# Fitting a minibinder to a DUF559 domain

How can one small protein suit a surface that mixes oily side chains, exposed backbone and concentrated charge? That is the problem posed by this site on the DUF559 domain-containing protein from a Cloacimonadota bacterium, where a helix and a strand present nonpolar groups near a cluster of acidic residues.

Target sequence, possibly one domain of the protein: MKYEKVSILSITKICRELRKNSTPSEKVFWEKVRAHRFMGLKFKRQEPIIFEYDNSKHFFVADFLCLNNKLIIEVDGKIHDYQKNHDKIRDNILTTLGYEVIRIKNEEVLNDVNLVMIKLKKKIDEMGKPCLSPTLSMERE

Starting binder, a helical protein of 66 residues: QSLEEMIVKAQASLYRAFQKNGKDAFEEIKKRFSEEQLRIALEELKKIGNPFVVDFVENILAIMDQ

All structures and binding outcomes here are computed predictions, not measurements. Each variant is made from the best design so far and compared with it. Changed positions always belong to the binder.

## The rim of the interface

Q: Binder N59 only grazes target Y82. What does N to Q at position 59 do?

A: The ranking hardly moves, and the change is not kept. Q59 finds no lasting contact, which suggests a peripheral position.

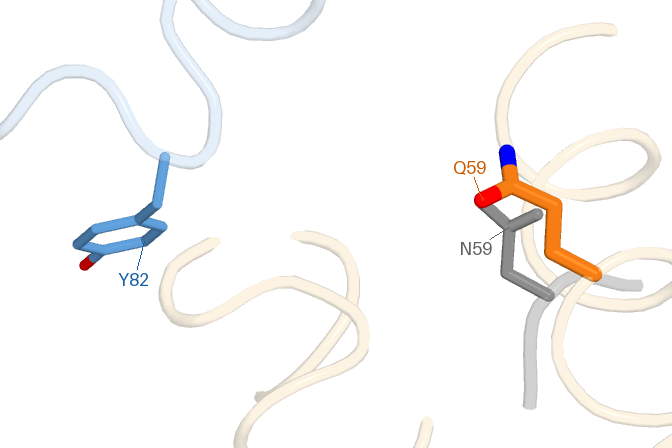
N to Q at position 59 beside target Y82, with the old side chain gray, the new one orange and the target blue. In every panel, a dashed line is a polar contact in that particular model; the discussion ignores those that don't recur across predictions.

Q: Binder N21 brushes target H80 and Q83, and binder D24 brushes H80. What follows from N to E at position 21 with D to A at position 24?

A: Predicted binding is about the same, so the starting design stays. E21 makes a backbone hydrogen bond to target H80 and A24 has no regular partner, apparently an even trade.

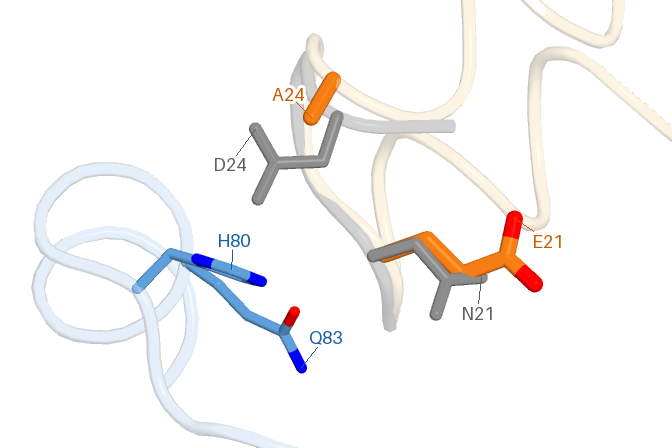
N to E at position 21 and D to A at position 24, near target H80 and Q83.

## The first helix and its neighbours

Q: Binder V8 rests on target K13, and binder A12 on target E17 and L18. How does V to L at position 8 with A to S at position 12 fare?

A: It ranks worse and is dropped. L8 reaches target I14 and E17 as well, while S12 keeps alanine's partners. A hydroxyl may be unwelcome beside nonpolar L18, though this pair cannot show which change is responsible.

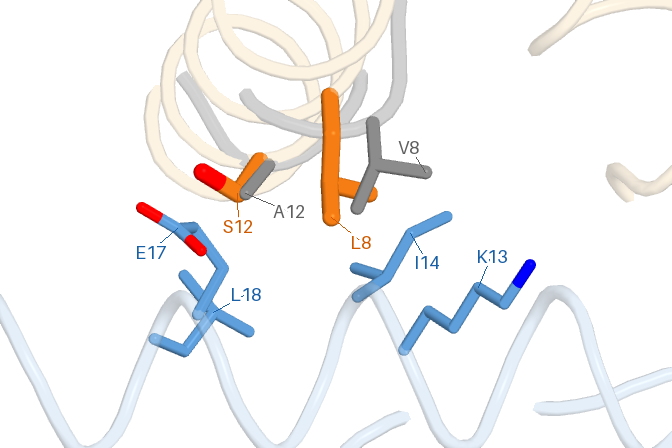
V to L at position 8 and A to S at position 12, with target K13, I14, E17 and L18.

Q: Binder Y15 lies against target F59 and V61 and hydrogen-bonds to the V61 backbone, while binder P51 touches target Y53. What about Y to V at position 15 with P to K at position 51?

A: The modelled interaction gets stronger, and both changes carry forward. V15 only skims target I14, L18, F59 and V61, and K51 meets target H58. Binder N50 now leans on F59, though binder Q19 loses hydrogen bonds. A smaller residue at 15 may let the binder settle differently, but neither change is tested alone here.

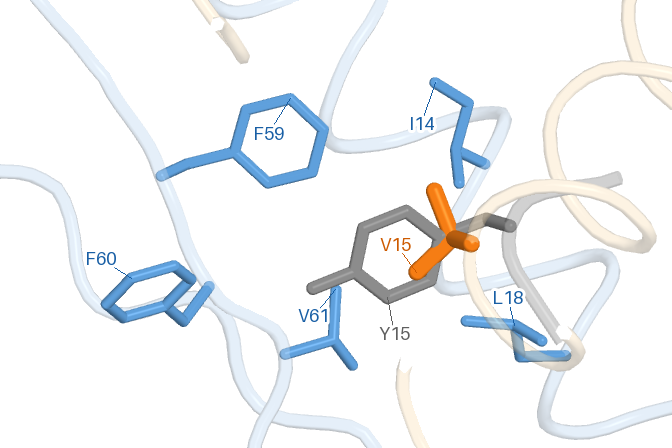
Y to V at position 15, among target I14, L18, F59 and V61.

Q: Binder A12 sits against target E17 and L18, and binder V15 lightly touches the nonpolar patch around target F59. What comes of A to L at position 12 with V to S at position 15?

A: The variant ranks far worse and is discarded. It cannot be placed reliably on the target, so its contacts are unknown. Leucine may crowd a tight spot, or serine may suit the oily patch poorly.

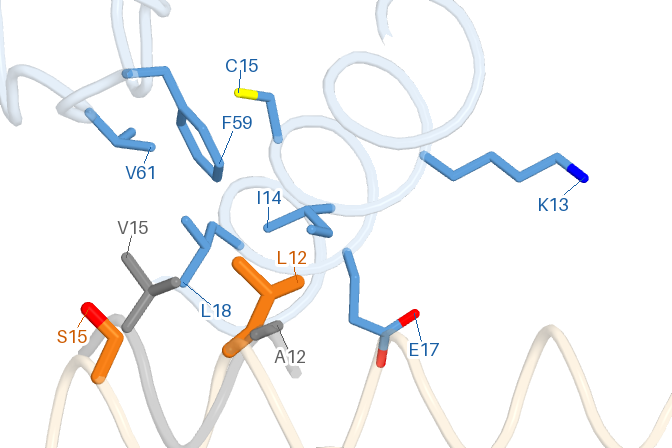
A to L at position 12 and V to S at position 15, overlaid on the earlier pose near target I14, E17, L18 and F59.

Q: Binder K9 touches target E17. Binder R16 forms a salt bridge with target E26, lies along L18 and hydrogen-bonds to the L18 and N21 backbone. What happens with K to N at position 9 and R to Q at position 16?

A: The variant is predicted to bind far more weakly and is set aside. N9 still touches E17 and Q16 still touches L18, but arginine's polar links are gone. Shorter, neutral glutamine probably cannot replace them.

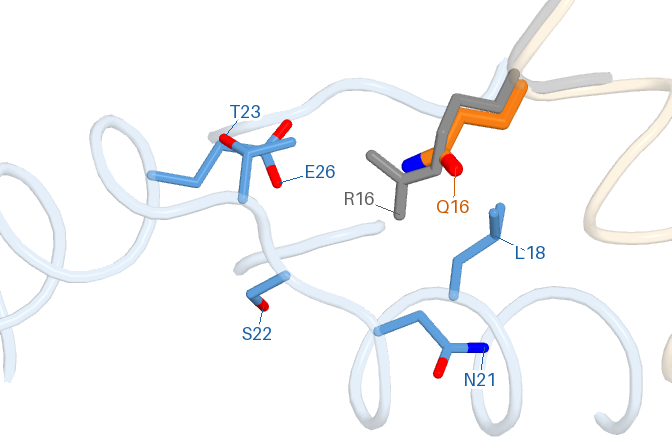
R to Q at position 16, with target L18, N21 and E26.

## Around the target's strand

Q: Binder L45 grazes target I14 and F59, and the backbone of binder G49 hydrogen-bonds to target H58. What is the effect of L to F at position 45 with G to A at position 49?

A: The pair comes out far behind in the prediction and is dropped. F45 presses against I14 and F59, but A49 loses the hydrogen bond. The loop may need glycine's flexibility, or the new ring may displace its neighbours.

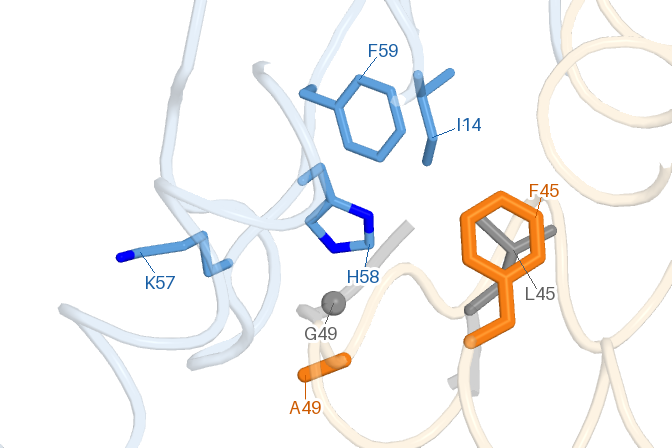
L to F at position 45 and G to A at position 49, near target I14, H58 and F59.

Q: Binder Q19 touches target V61 and hydrogen-bonds to its backbone, while binder F56 rests on target H86. How does Q to H at position 19 with F to M at position 56 compare?

A: The modelled interaction gets much weaker, so neither is kept. H19 merely brushes target D76, M56 has no stable partner, and binder N50 loses its bond to the target F59 backbone. A looser hold on the strand is a plausible cause.

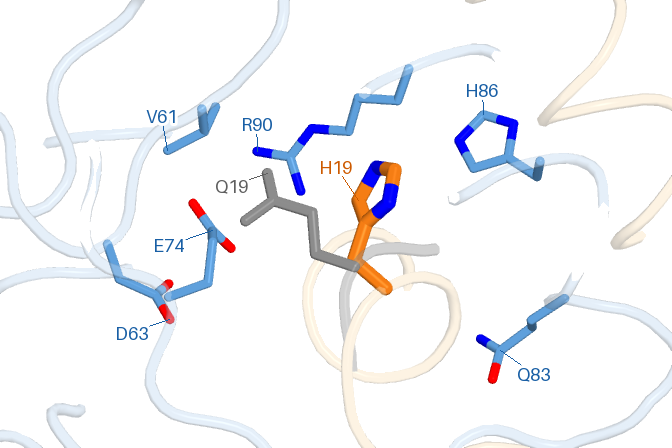
Q to H at position 19, with target V61, D63 and E74.

Q: Binder V15 skims target I14, L18, F59 and V61, and binder K51 touches target H58. What do V to I at position 15 and K to E at position 51 do?

A: Together they are predicted to impair binding and are left behind. I15 makes fuller contact with F59, and E51 stays on H58. These contacts do not explain the decline.

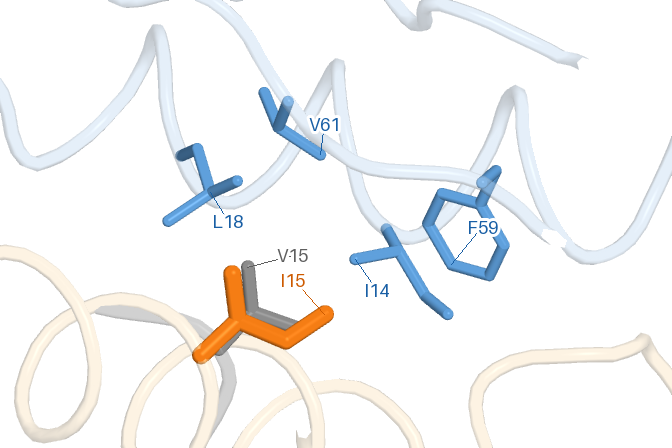
V to I at position 15, among target I14, L18, F59 and V61.

Q: Binder K23 touches target Y82 and bonds to it through its own backbone. Binder N50 touches target F59 and hydrogen-bonds to that residue's backbone. What follows from K to V at position 23 with N to D at position 50?

A: This variant ranks better and becomes the best design so far. V23 lets go of Y82, while D50 keeps the F59 contacts and adds packing and a hydrogen bond with target H58. Binder V15 also settles against target I14 and F59. A carboxylate may suit the histidine, but the gain belongs to the pair.

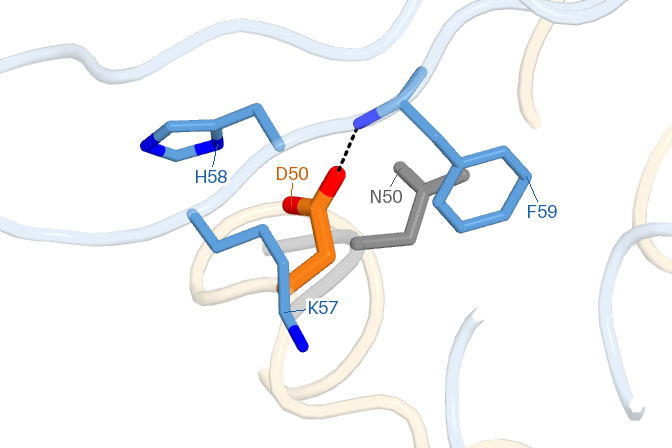
N to D at position 50, beside target K57, H58 and F59.

## The acidic cluster and the binder's later helices

Q: Binder K20 forms salt bridges with target D63, E74 and D76 and bonds to the V75 backbone. Binder I48 contacts target S10, I11 and F59, with backbone hydrogen bonds to Y3 and S7. What about K to V at position 20 with I to V at position 48?

A: Predicted binding is far weaker, and the variant is rejected. V20 only grazes target K78 and I79, while V48 retains just I11 and F59. Leaving the acidic cluster without its positive partner is probably costly, though position 48 may contribute.

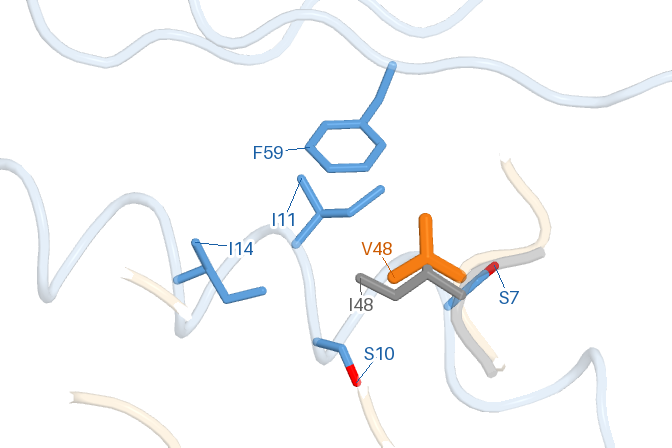
I to V at position 48, with target S7, S10, I11 and F59.

Q: Binder D50 holds target H58 and F59, and binder F52 lies against target Y53, H58 and I89. How does D to N at position 50 with F to M at position 52 fare?

A: It comes out behind in the prediction and is not kept. N50 makes the same contacts as aspartate, while M52 loses I89. Either the missing charge or the missing ring could be the reason.

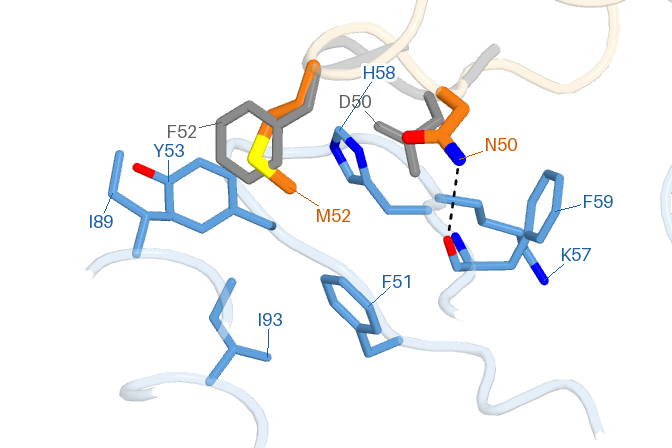
D to N at position 50 and F to M at position 52, near target Y53, H58, F59 and I89.

Q: Binder N21 brushes target K78, H80 and Y82, and binder L45 brushes target I14. What comes of N to M at position 21 with L to M at position 45?

A: The variant ranks far worse and is discarded. M21 skims target H80 and Q83, and M45 has no persistent target contact. Such small shifts leave the large drop unexplained.

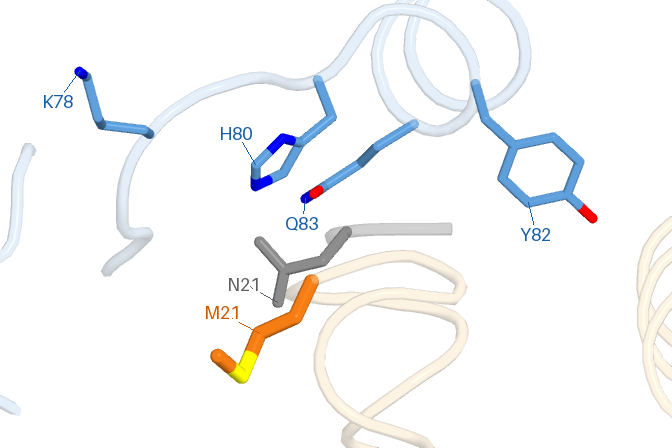
N to M at position 21, with target K78, H80, Y82 and Q83.

## Facing the target's helices

Q: Binder V8 rests on target K13 and E17, and binder I48 on target S10, I11 and F59. What happens with V to H at position 8 and I to N at position 48?

A: The pair is predicted to impair binding severely and is dropped. No trustworthy bound arrangement emerges. Both changes replace nonpolar side chains with polar ones, which may spoil the packing.

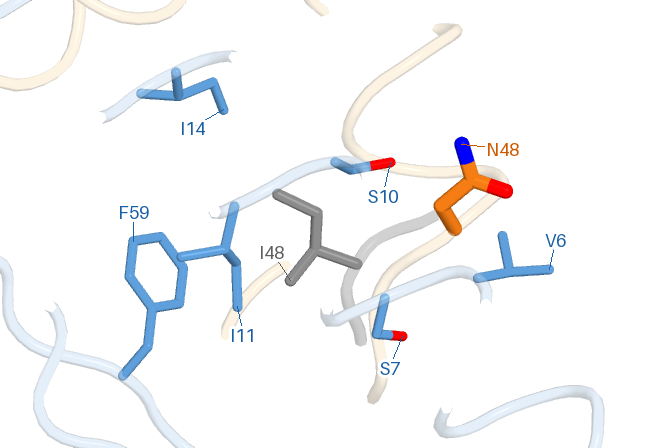
I to N at position 48, overlaid on the earlier pose near target S10, I11 and F59.

Q: With binder V8 still against target K13 and E17, what does V to L at position 8 do alone?

A: The prediction is essentially unchanged, and valine stays. L8 adds a contact with target I14 to no evident benefit. This points to serine at position 12 as the liability in the earlier pairing, although the surrounding design has since changed.

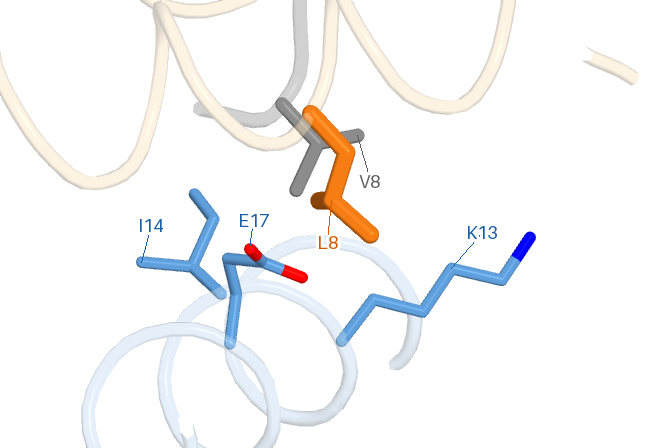
V to L at position 8, beside target K13, I14 and E17.

Q: Binder R16 lies along target L18 and pairs with E26. What is the effect of R to S at position 16?

A: The modelled interaction gets weaker, so arginine remains. S16 makes no lasting contact, and binder K20 loses its salt bridge to target E74. This single change shows that arginine contributes, presumably through both reach and charge.

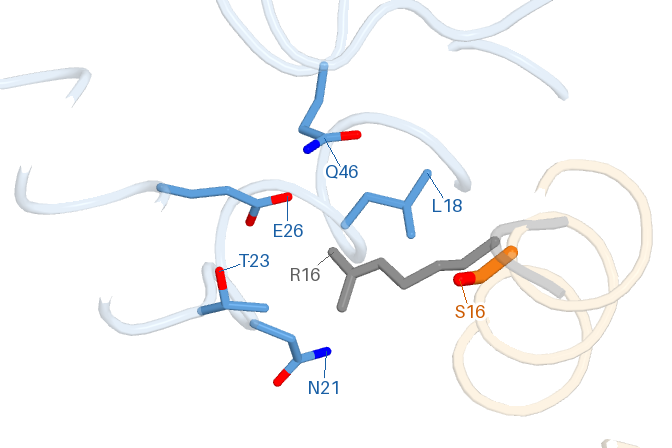
R to S at position 16, with target L18, N21 and E26.

## The acidic cluster and the strand edge

Q: Binder K20 bridges target D63, E74 and D76, and binder D50 bonds to target H58 and the F59 backbone. How does K to F at position 20 with D to E at position 50 compare?

A: It falls far behind in the prediction and is rejected, with no dependable placement to inspect. Phenylalanine cannot balance the acidic cluster, and glutamate may be too long for the strand contacts, so either could be at fault.

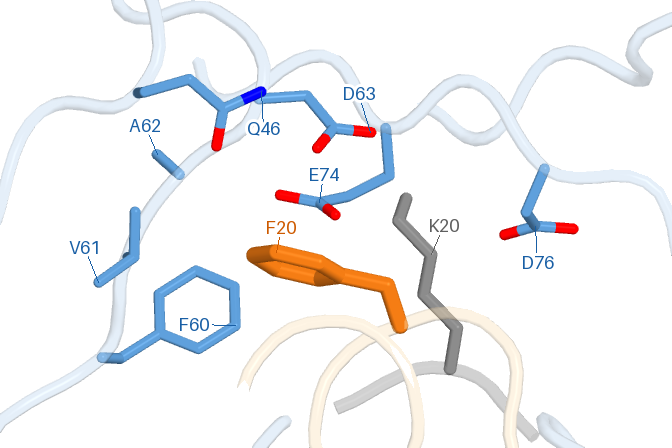
K to F at position 20, among target D63, E74 and D76.

Q: Binder K51 now only grazes target S56 and H58. What follows from K to P at position 51?

A: The variant is predicted to bind more tightly, and the restored proline is kept. P51 rests on target S56 and binder F52 gains target H86, although binder D50 loses its hydrogen bond to H58. Proline may steady the start of the binder's fourth helix. The result also suggests that valine at 15 drove the gain it once shared with lysine at 51.

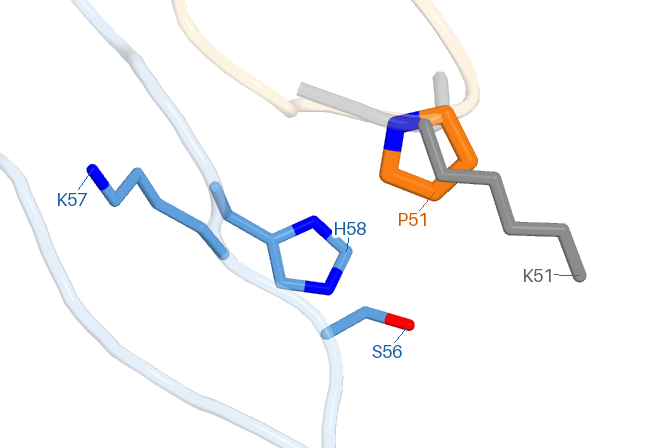
K to P at position 51, beside target S56, K57 and H58.

## The whole interface

The best design overall is: QSLEEMIVKAQASLVRAFQKNGVDAFEEIKKRFSEEQLRIALEELKKIGDPFVVDFVENILAIMDQ

It ranks far better than the start, and its interface is predicted with confidence. It carries Y to V at position 15, K to V at position 23 and N to D at position 50.

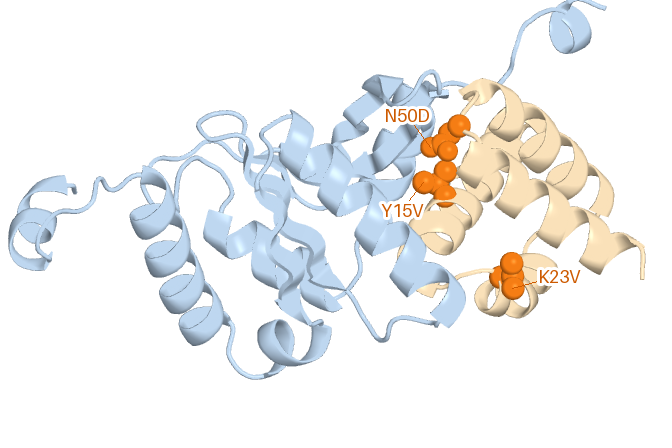
The final complex, with the target pale blue, the binder pale orange and the side chains that differ from the start as orange spheres.

Along the binder's first helix, the predictions favor long, positive side chains: K20 for target D63, E74 and D76, and R16 for target E26. They favor compact nonpolar residues beside these, with A12 against target L18 and V15 against target I14 and F59. Binder Q19 supplies an amide for the target V61 backbone.

Farther along the binder, they favor nonpolar I48 on target F59, glycine at 49, a short acidic D50 by target H58 and the F59 backbone, proline at 51, and aromatic F52 against target H58, H86 and I89. Many of these preferences rest on paired changes and remain tentative.

The predictions argue against removing the positive charges at 16 and 20, putting polar groups at 12, 15 or 48, and disturbing the hydrogen bonds to the target's strand. Bulk added only for extra contact is not favored either: larger residues at 8, 15 and 45 touch more of the target, yet none of those variants ranks better.